Engineer: The target is a GYD domain-containing protein from an Anaerolineae bacterium, possibly one domain of it, with this sequence: MTRYFVQGTYTAEGVKRLIKDGGSGRQESASQLFAAAGGSLECLYFSSVGPSYYIIIDMPDKESAMAIAATGVVNGTITVDQVVELLTPVEMDEAIKKTPLYHSLEK

The starting minibinder is: SNSSDEEKERKEAKKALYELGEELVKIFKKFEESDDDDEEEFKKAFKKFKKKNPKKFRKVYKVYFN

Structure prediction before any mutation:
């Protein structure tokens, strides 16, 4: 399981649907969708000033994360602007152990 | 001199993302319309879908993942 940050934008059609379903309705439907793919929705936030959305999802792999986001693209409700694979502090500690020995030494 | 190459990659990634989404929507519809509660068959189909499309996923990763 890996955590992903996804940032994107609602299209005009997406905003119409969001108004109809509500923010909490969207959270519920998105949670069910990610769960069907073997993951979970950790959080969902909306921009207070524009049609942007921000989610953190926990997914089996990056293919699953991207494929689920792609269904919204096909439905014409969202765009995907970026996806970032996240590390927890402990995972970051493990990543640091793989850093080349001389990254801070002179050459 | 590489801004047109970046735009081409962005177009290809957008097309690949759309095509992946289309394929996955068909899978969801197949299992949504089934009378059987076949969660394990969906998981198998989804896993197969992920393995079938490595070229499209690669195009998507180049553009969308930071």
């Amino acid at each position: 399981m890996t955590r992903y940050f996804v940032q994107g934008t609602y299209t005009a059609e997406g905003v119409k649907r969001l108004i109809k379903d509500g923010g909490s309705g969207r959270q519920e439907s998105a949670s069910q969708l990610f769960a069907a793919a073997g993951g979970s929705l950790e959080c969902l936030y909306f921009s207070s000033v524009g049609p942007s959305y921000y989610i953190i999802i926990d997914m089996p792999d990056k293919e699953s994360a991207m494929a689920i986001a792609a269904t919204g693209v096909v439905n014409g409700t969202i765009t995907v602007d970026q996806v970032v694979e996240l590390l927890t502090p402990v995972e970051m500690d493990e990543a640091i152990k793989k850093t080349p020995l001389y990254h801070s030494l002179e050459k | 001199s590489n801004s047109s190459d970046e735009e081409k990659e962005r177009k290809e990634a957008k097309k690949a993302l759309y095509e992946l989404g289309e394929e996955l929507v068909k899978i969801f519809k197949k299992f949504e319309e089934s009378d059987d509660d076949d969660e394990e068959e969906f998981k198998k189909a989804f896993k197969k879908f992920k393995k079938k499309n490595p070229k499209k996923f690669r195009k998507v990763y180049k553009v969308y993942f930071n």

Analyst: Every structure and binding effect discussed here is computed rather than measured.

Engineer: The first step is L17F, in the binder's first helix. Is it predicted to bind more strongly or more weakly than the starting design, our baseline?

Analyst: More weakly. The binder's Leu17 rests against the target's Ala70 and Val73, while the phenylalanine variant has no reliable placement. A rigid ring may fit this spot poorly.

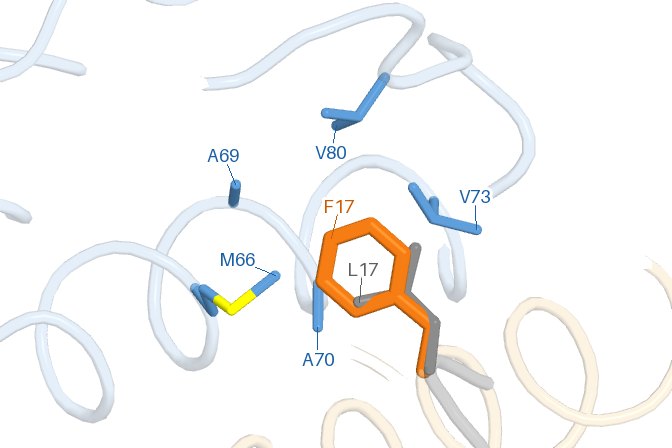
L17F beside the target's Met66, Ala70, Val73 and Val80, with the old side chain gray, the new orange and target residues blue. These views use one predicted model apiece and draw its polar contacts as dashes; the discussion ignores those that don't recur across predictions.

Engineer: Is Y18W with Y64R a predicted gain, loss or neutral change?

Analyst: A large loss. Tyr18, in the binder's first helix, touches the target's Val74. Tyr64, in its third, lies against the target's Met66 and Val80 and forms a backbone hydrogen bond with Val83. The variant's position is uncertain, and this step cannot separate the two replacements.

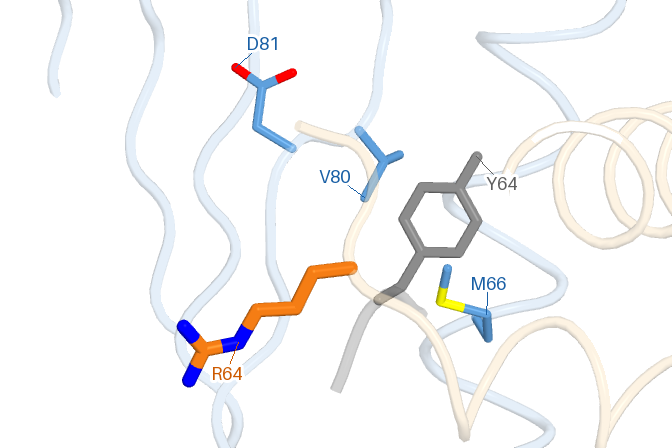
Y64R, laid onto the earlier design's pose, near the target's Met66, Val80 and Asp81.

Engineer: Does E22D, in the first helix, reduce predicted affinity?

Analyst: Yes, it does. The binder's Glu22 touches the target's Val74. Aspartate keeps the charge but is one carbon shorter and less favorable in helices. Either could matter, though no dependable complex emerges to show which.

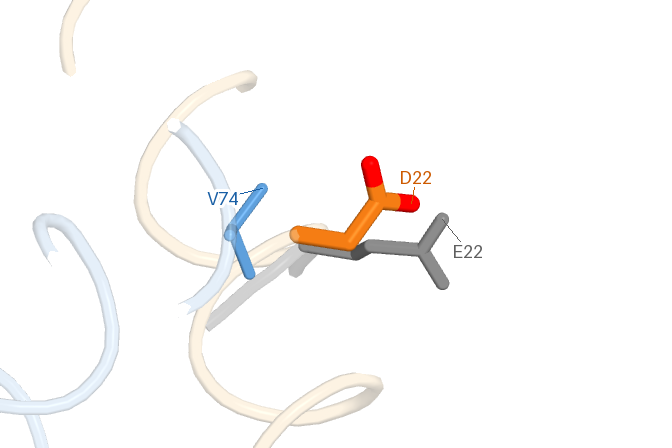
E22D beside the target's Val74.

Engineer: Is L17A with L24T expected to improve on the baseline?

Analyst: No, it is a large step backward, with no trustworthy binding arrangement. The binder's Leu17 covers the target's Ala70 and Val73, and Leu24, on the same helix, covers Ala67, Ile68 and Thr71. Shrinking both probably removes hydrophobic packing, but their shares are unknown.

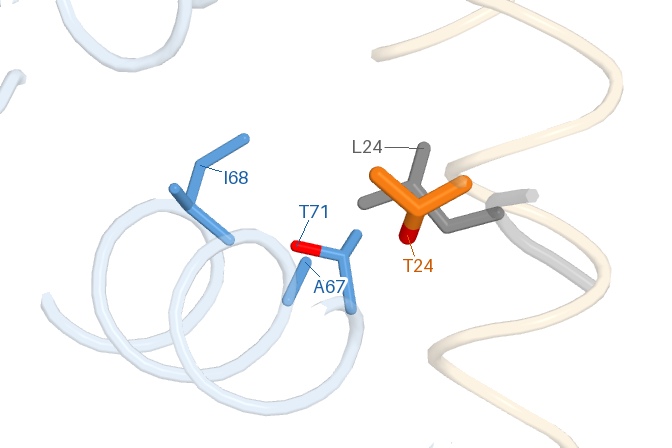
L24T beside the target's Ala67, Ile68 and Thr71.

Engineer: Does E22L make a stronger or weaker predicted binder?

Analyst: Neither; it is about equivalent. Leucine keeps the contact with the target's Val74, while the binder's Val25 also reaches Val74 and its Phe28 reaches Thr71. Taken with the aspartate result, this suggests that reach or helix preference matters more here than charge. The baseline keeps Glu22.

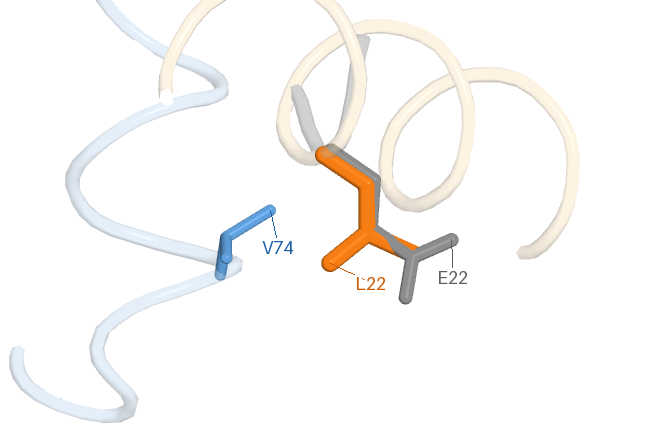
E22L beside the target's Val74.

Engineer: How would you label Y64R alone: predicted gain, loss or neutral?

Analyst: A large loss, so this replacement is damaging even without Y18W. The binder no longer settles convincingly on the target. Arginine could in principle make the same backbone bond to the target's Val83, so the likelier problem is a flexible, charged side chain replacing the ring against Met66 and Val80.

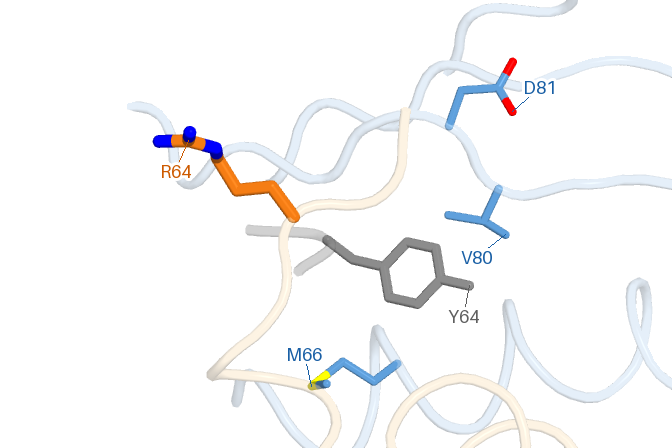
Y64R near the target's Met66, Val80 and Asp81.

Engineer: Does F65E, in the binder's tail, lower computed affinity?

Analyst: Yes, it lowers it. The binder's Phe65 nestles among the target's Tyr4, Lys62, Met66 and Val83, and with glutamate the docking becomes uncertain. Despite the nearby lysine, this largely nonpolar patch seems a poor home for a carboxylate.

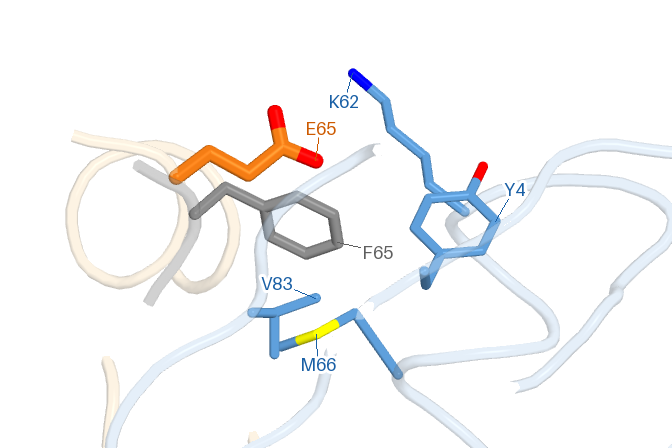
F65E among the target's Tyr4, Lys62, Met66 and Val83.

Engineer: Is V60T, in the third helix, a predicted improvement?

Analyst: Yes, and it becomes the baseline. Threonine is about valine's size and still touches the target's Met66. The binder's Phe57 gains contacts with Met66 and Ala67, while its Tyr61 loses a hydrogen bond to the backbone of the target's Glu63. The helix may sit more snugly, though the contacts reveal no role for the new hydroxyl.

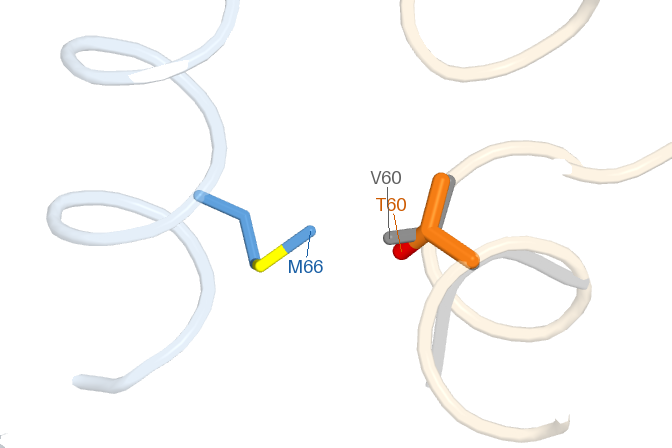
V60T beside the target's Met66.

Engineer: Is the F65T variant expected to be stronger or weaker than this baseline?

Analyst: Much weaker, and its placement is unreliable. Threonine is small and partly polar, so it probably cannot cover the target's Tyr4, Lys62, Met66 and Val83 as the ring does. Like glutamate, it points to a need for a nonpolar side chain here.

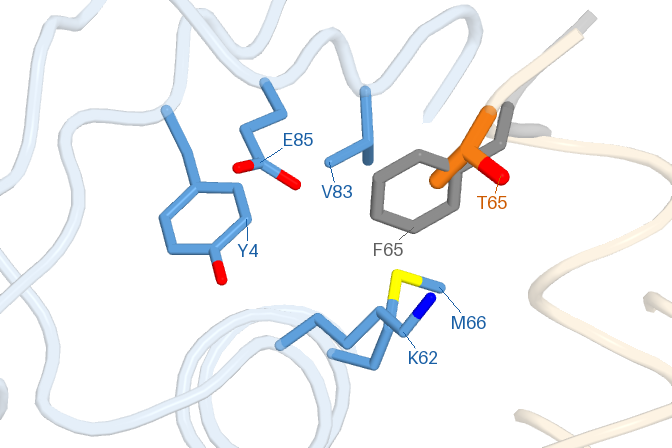
F65T among the target's Tyr4, Lys62, Met66 and Val83.

Engineer: Is Y61F, in the third helix, a modelled gain, loss or neutral change?

Analyst: A gain, and it is carried forward. Removing the hydroxyl costs a hydrogen bond to the target's Glu63, but the ring stays against Lys62 and Glu63 and now meets Met66 too. Nonpolar packing appears to be worth more than that bond, perhaps because exposed hydrogen bonds compete with water.

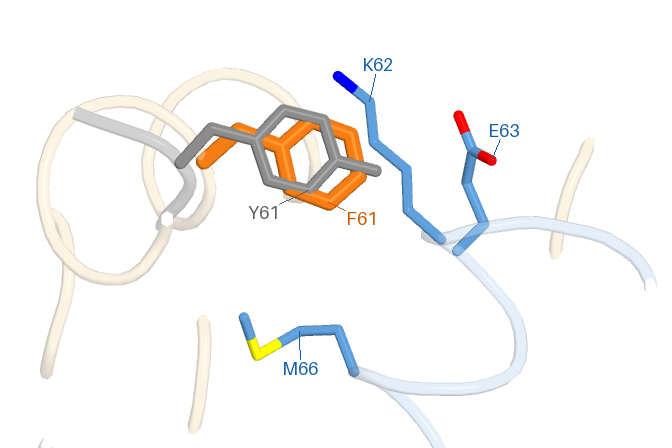
Y61F beside the target's Lys62, Glu63 and Met66.

Engineer: On this baseline, does L17F reduce predicted affinity?

Analyst: Yes, sharply. The binder's Leu17 now touches the target's Met66, Ala70 and Val73. Phenylalanine adds Ala69 and Val80, and the binder's Val25 picks up Val74. However, the binder's Thr60 leaves Met66, and its Asn66 loses the backbone bond to the target's Val83. The ring may wedge that end of the binder away, so extra local contacts need not help.

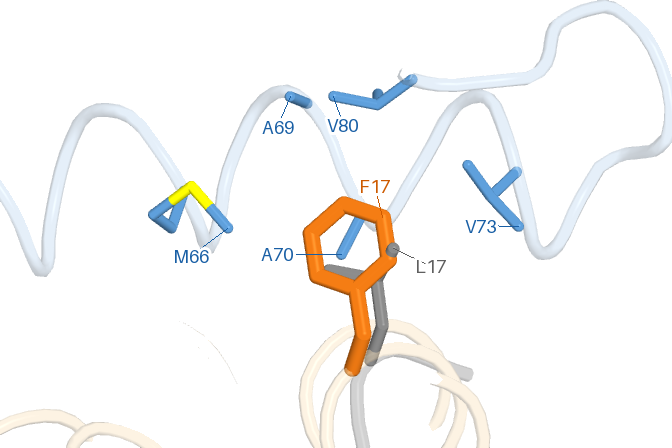
L17F among the target's Met66, Ala69, Ala70, Val73 and Val80.

Engineer: Is F42M with F46L, both in the second helix, predicted to be an improvement?

Analyst: No, a step backward. The binder's Phe42 sits against the target's Ala36, and Phe46 against Ala37 and Ser64. Methionine only grazes Ala36, and leucine only grazes Ala36 and Ala37, although the binder's Lys50 adds packing against the target's Asp61. Such small target side chains may need broad rings to cover them, but neither replacement is isolated.

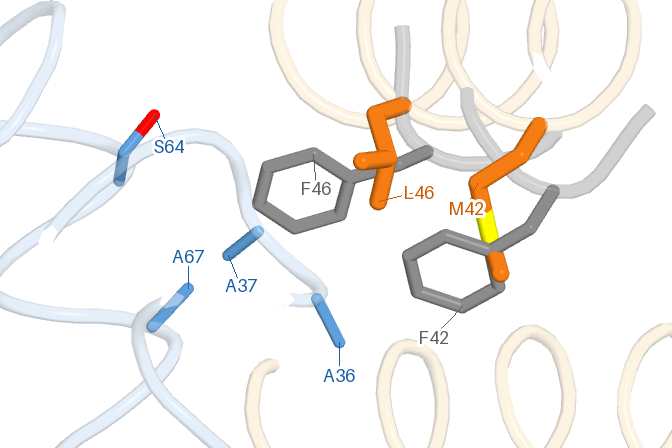
F46L and F42M near the target's Ala36, Ala37, Ser64 and Ala67.

Engineer: Does F61L with F65L give a stronger or weaker predicted binder?

Analyst: A weaker one. The binder's Leu61 keeps the ring's partners, the target's Lys62, Glu63 and Met66. Leu65 keeps Tyr4, Lys62 and Val83 but trades Met66 for Val84, and the binder's Thr60 also loses Met66. Thinner coverage of that methionine may be the cost, though I cannot assign it to one replacement.

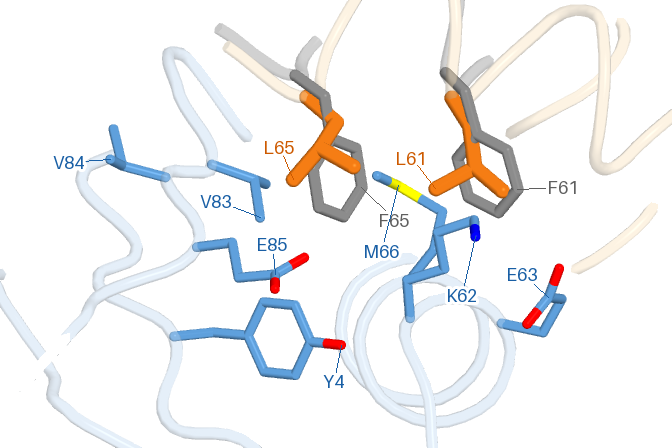
F65L and F61L near the target's Tyr4, Lys62, Glu63, Met66, Val83 and Val84.

Engineer: Does F46H count as a predicted gain, loss or neutral change?

Analyst: A large loss, leaving no credible docked position. Histidine keeps a flat ring where the binder's Phe46 meets the target's Ala37 and Ser64, but it is smaller and more polar. This spot probably needs hydrophobic bulk as well as flatness.

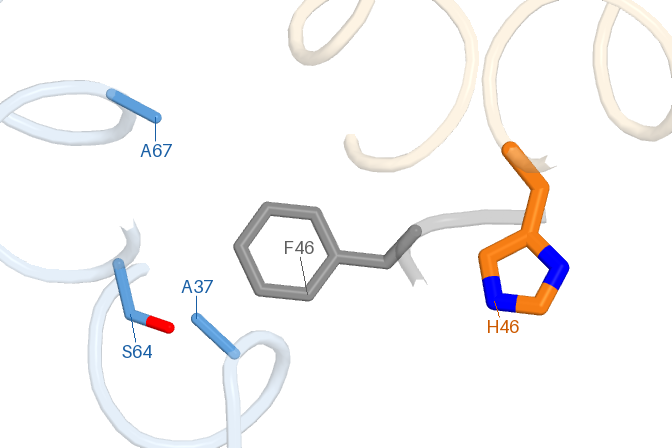
F46H, laid onto the earlier design's pose, near the target's Ala37, Ser64 and Ala67.

Engineer: Does D5E with F65L reduce expected affinity?

Analyst: No, it raises it, and both replacements enter the baseline. Position 5, in the binder's first helix, has no lasting target contact before or after. Leu65 keeps only the target's Val83, giving up Tyr4, Lys62 and Met66, so the contacts do not explain the gain. Glutamate may stabilize the helix, but neither replacement can take the credit alone. Leucine is at least tolerated at 65, which hints that F61L contributes to the earlier pair's loss.

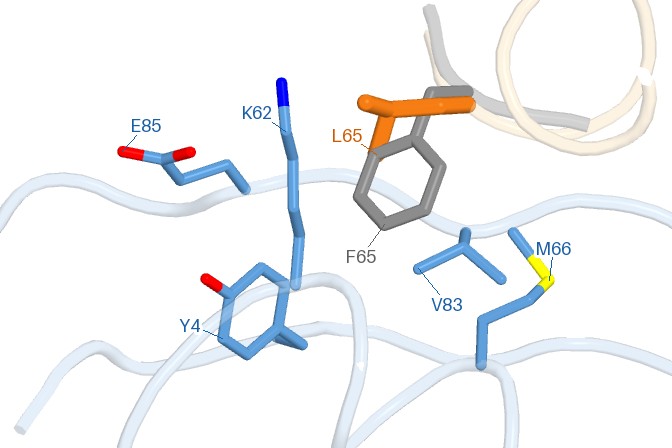
F65L near the target's Tyr4, Lys62, Met66 and Val83.

Engineer: Is F49Y, in the second helix, a computed improvement?

Analyst: No, a large step backward, and the complex becomes doubtful. The binder's Phe49 lies against the target's Ala67. Tyrosine adds only a hydroxyl, which may be crowded there or buried without a hydrogen-bonding partner.

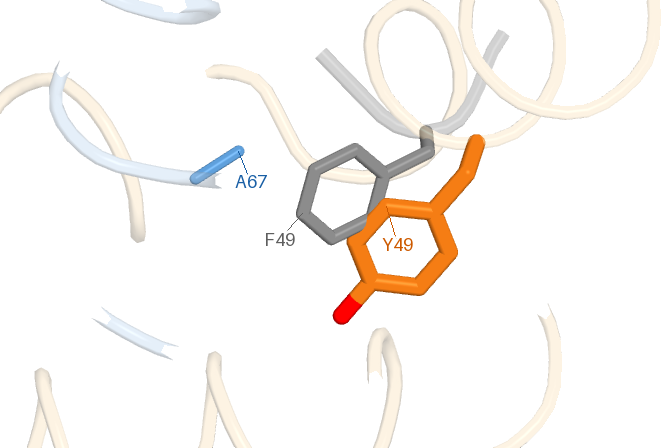
F49Y beside the target's Ala67.

Engineer: Is L17F with F49Y predicted to be stronger or weaker than the baseline?

Analyst: Much weaker, with no well-defined binding position. The baseline's Leu17 touches the target's Met66, Ala70, Val73 and Val80, and its Phe49 touches Ala67. Each replacement is unfavorable alone, and combining them rescues neither.

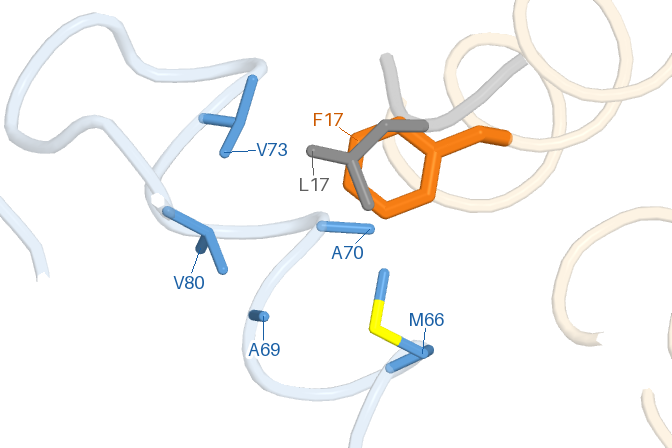
L17F among the target's Met66, Ala70, Val73 and Val80.

Engineer: Which design is best overall?

Analyst: The one carrying D5E, V60T, Y61F and F65L. It is predicted to bind far better than the start, with a confidently modelled interface. Its sequence is: SNSSEEEKERKEAKKALYELGEELVKIFKKFEESDDDDEEEFKKAFKKFKKKNPKKFRKTFKVYLN

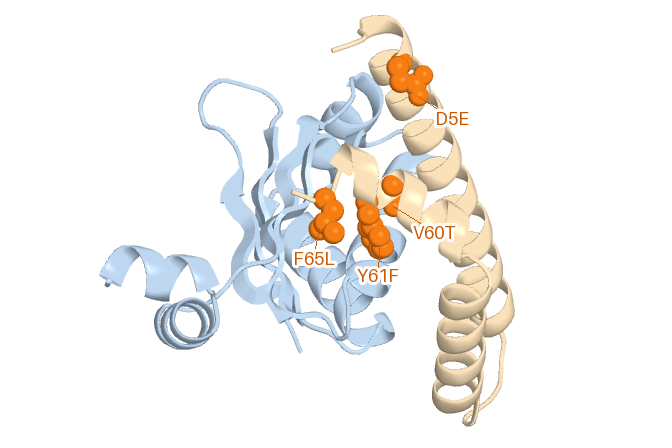
The whole final complex, with the target pale blue, the binder pale orange and side chains that differ from the start as orange spheres.

Engineer: What does this target want from a binder?

Analyst: The predictions favor nonpolar coverage of the target's helix from Lys62 to Val74. On the binder, that means leucine at 17 and phenylalanine at 46, 49 and 61, with threonine preferred over valine at 60. Leu24, Val25, Phe28 and Phe57 also carry the interface, though none is varied alone. Position 22 accepts glutamate or leucine.

At the target's strand, the predictions favor the binder's Tyr64 against Met66 and Val80, and phenylalanine or leucine at 65. The best design keeps backbone bonds from its Tyr64 and Asn66 to the target's Val83, and a salt bridge from its Lys50 to the target's Asp61.

On the binder, the predictions argue against phenylalanine at 17, aspartate at 22, histidine at 46, tyrosine at 49, arginine at 64, and glutamate or threonine at 65.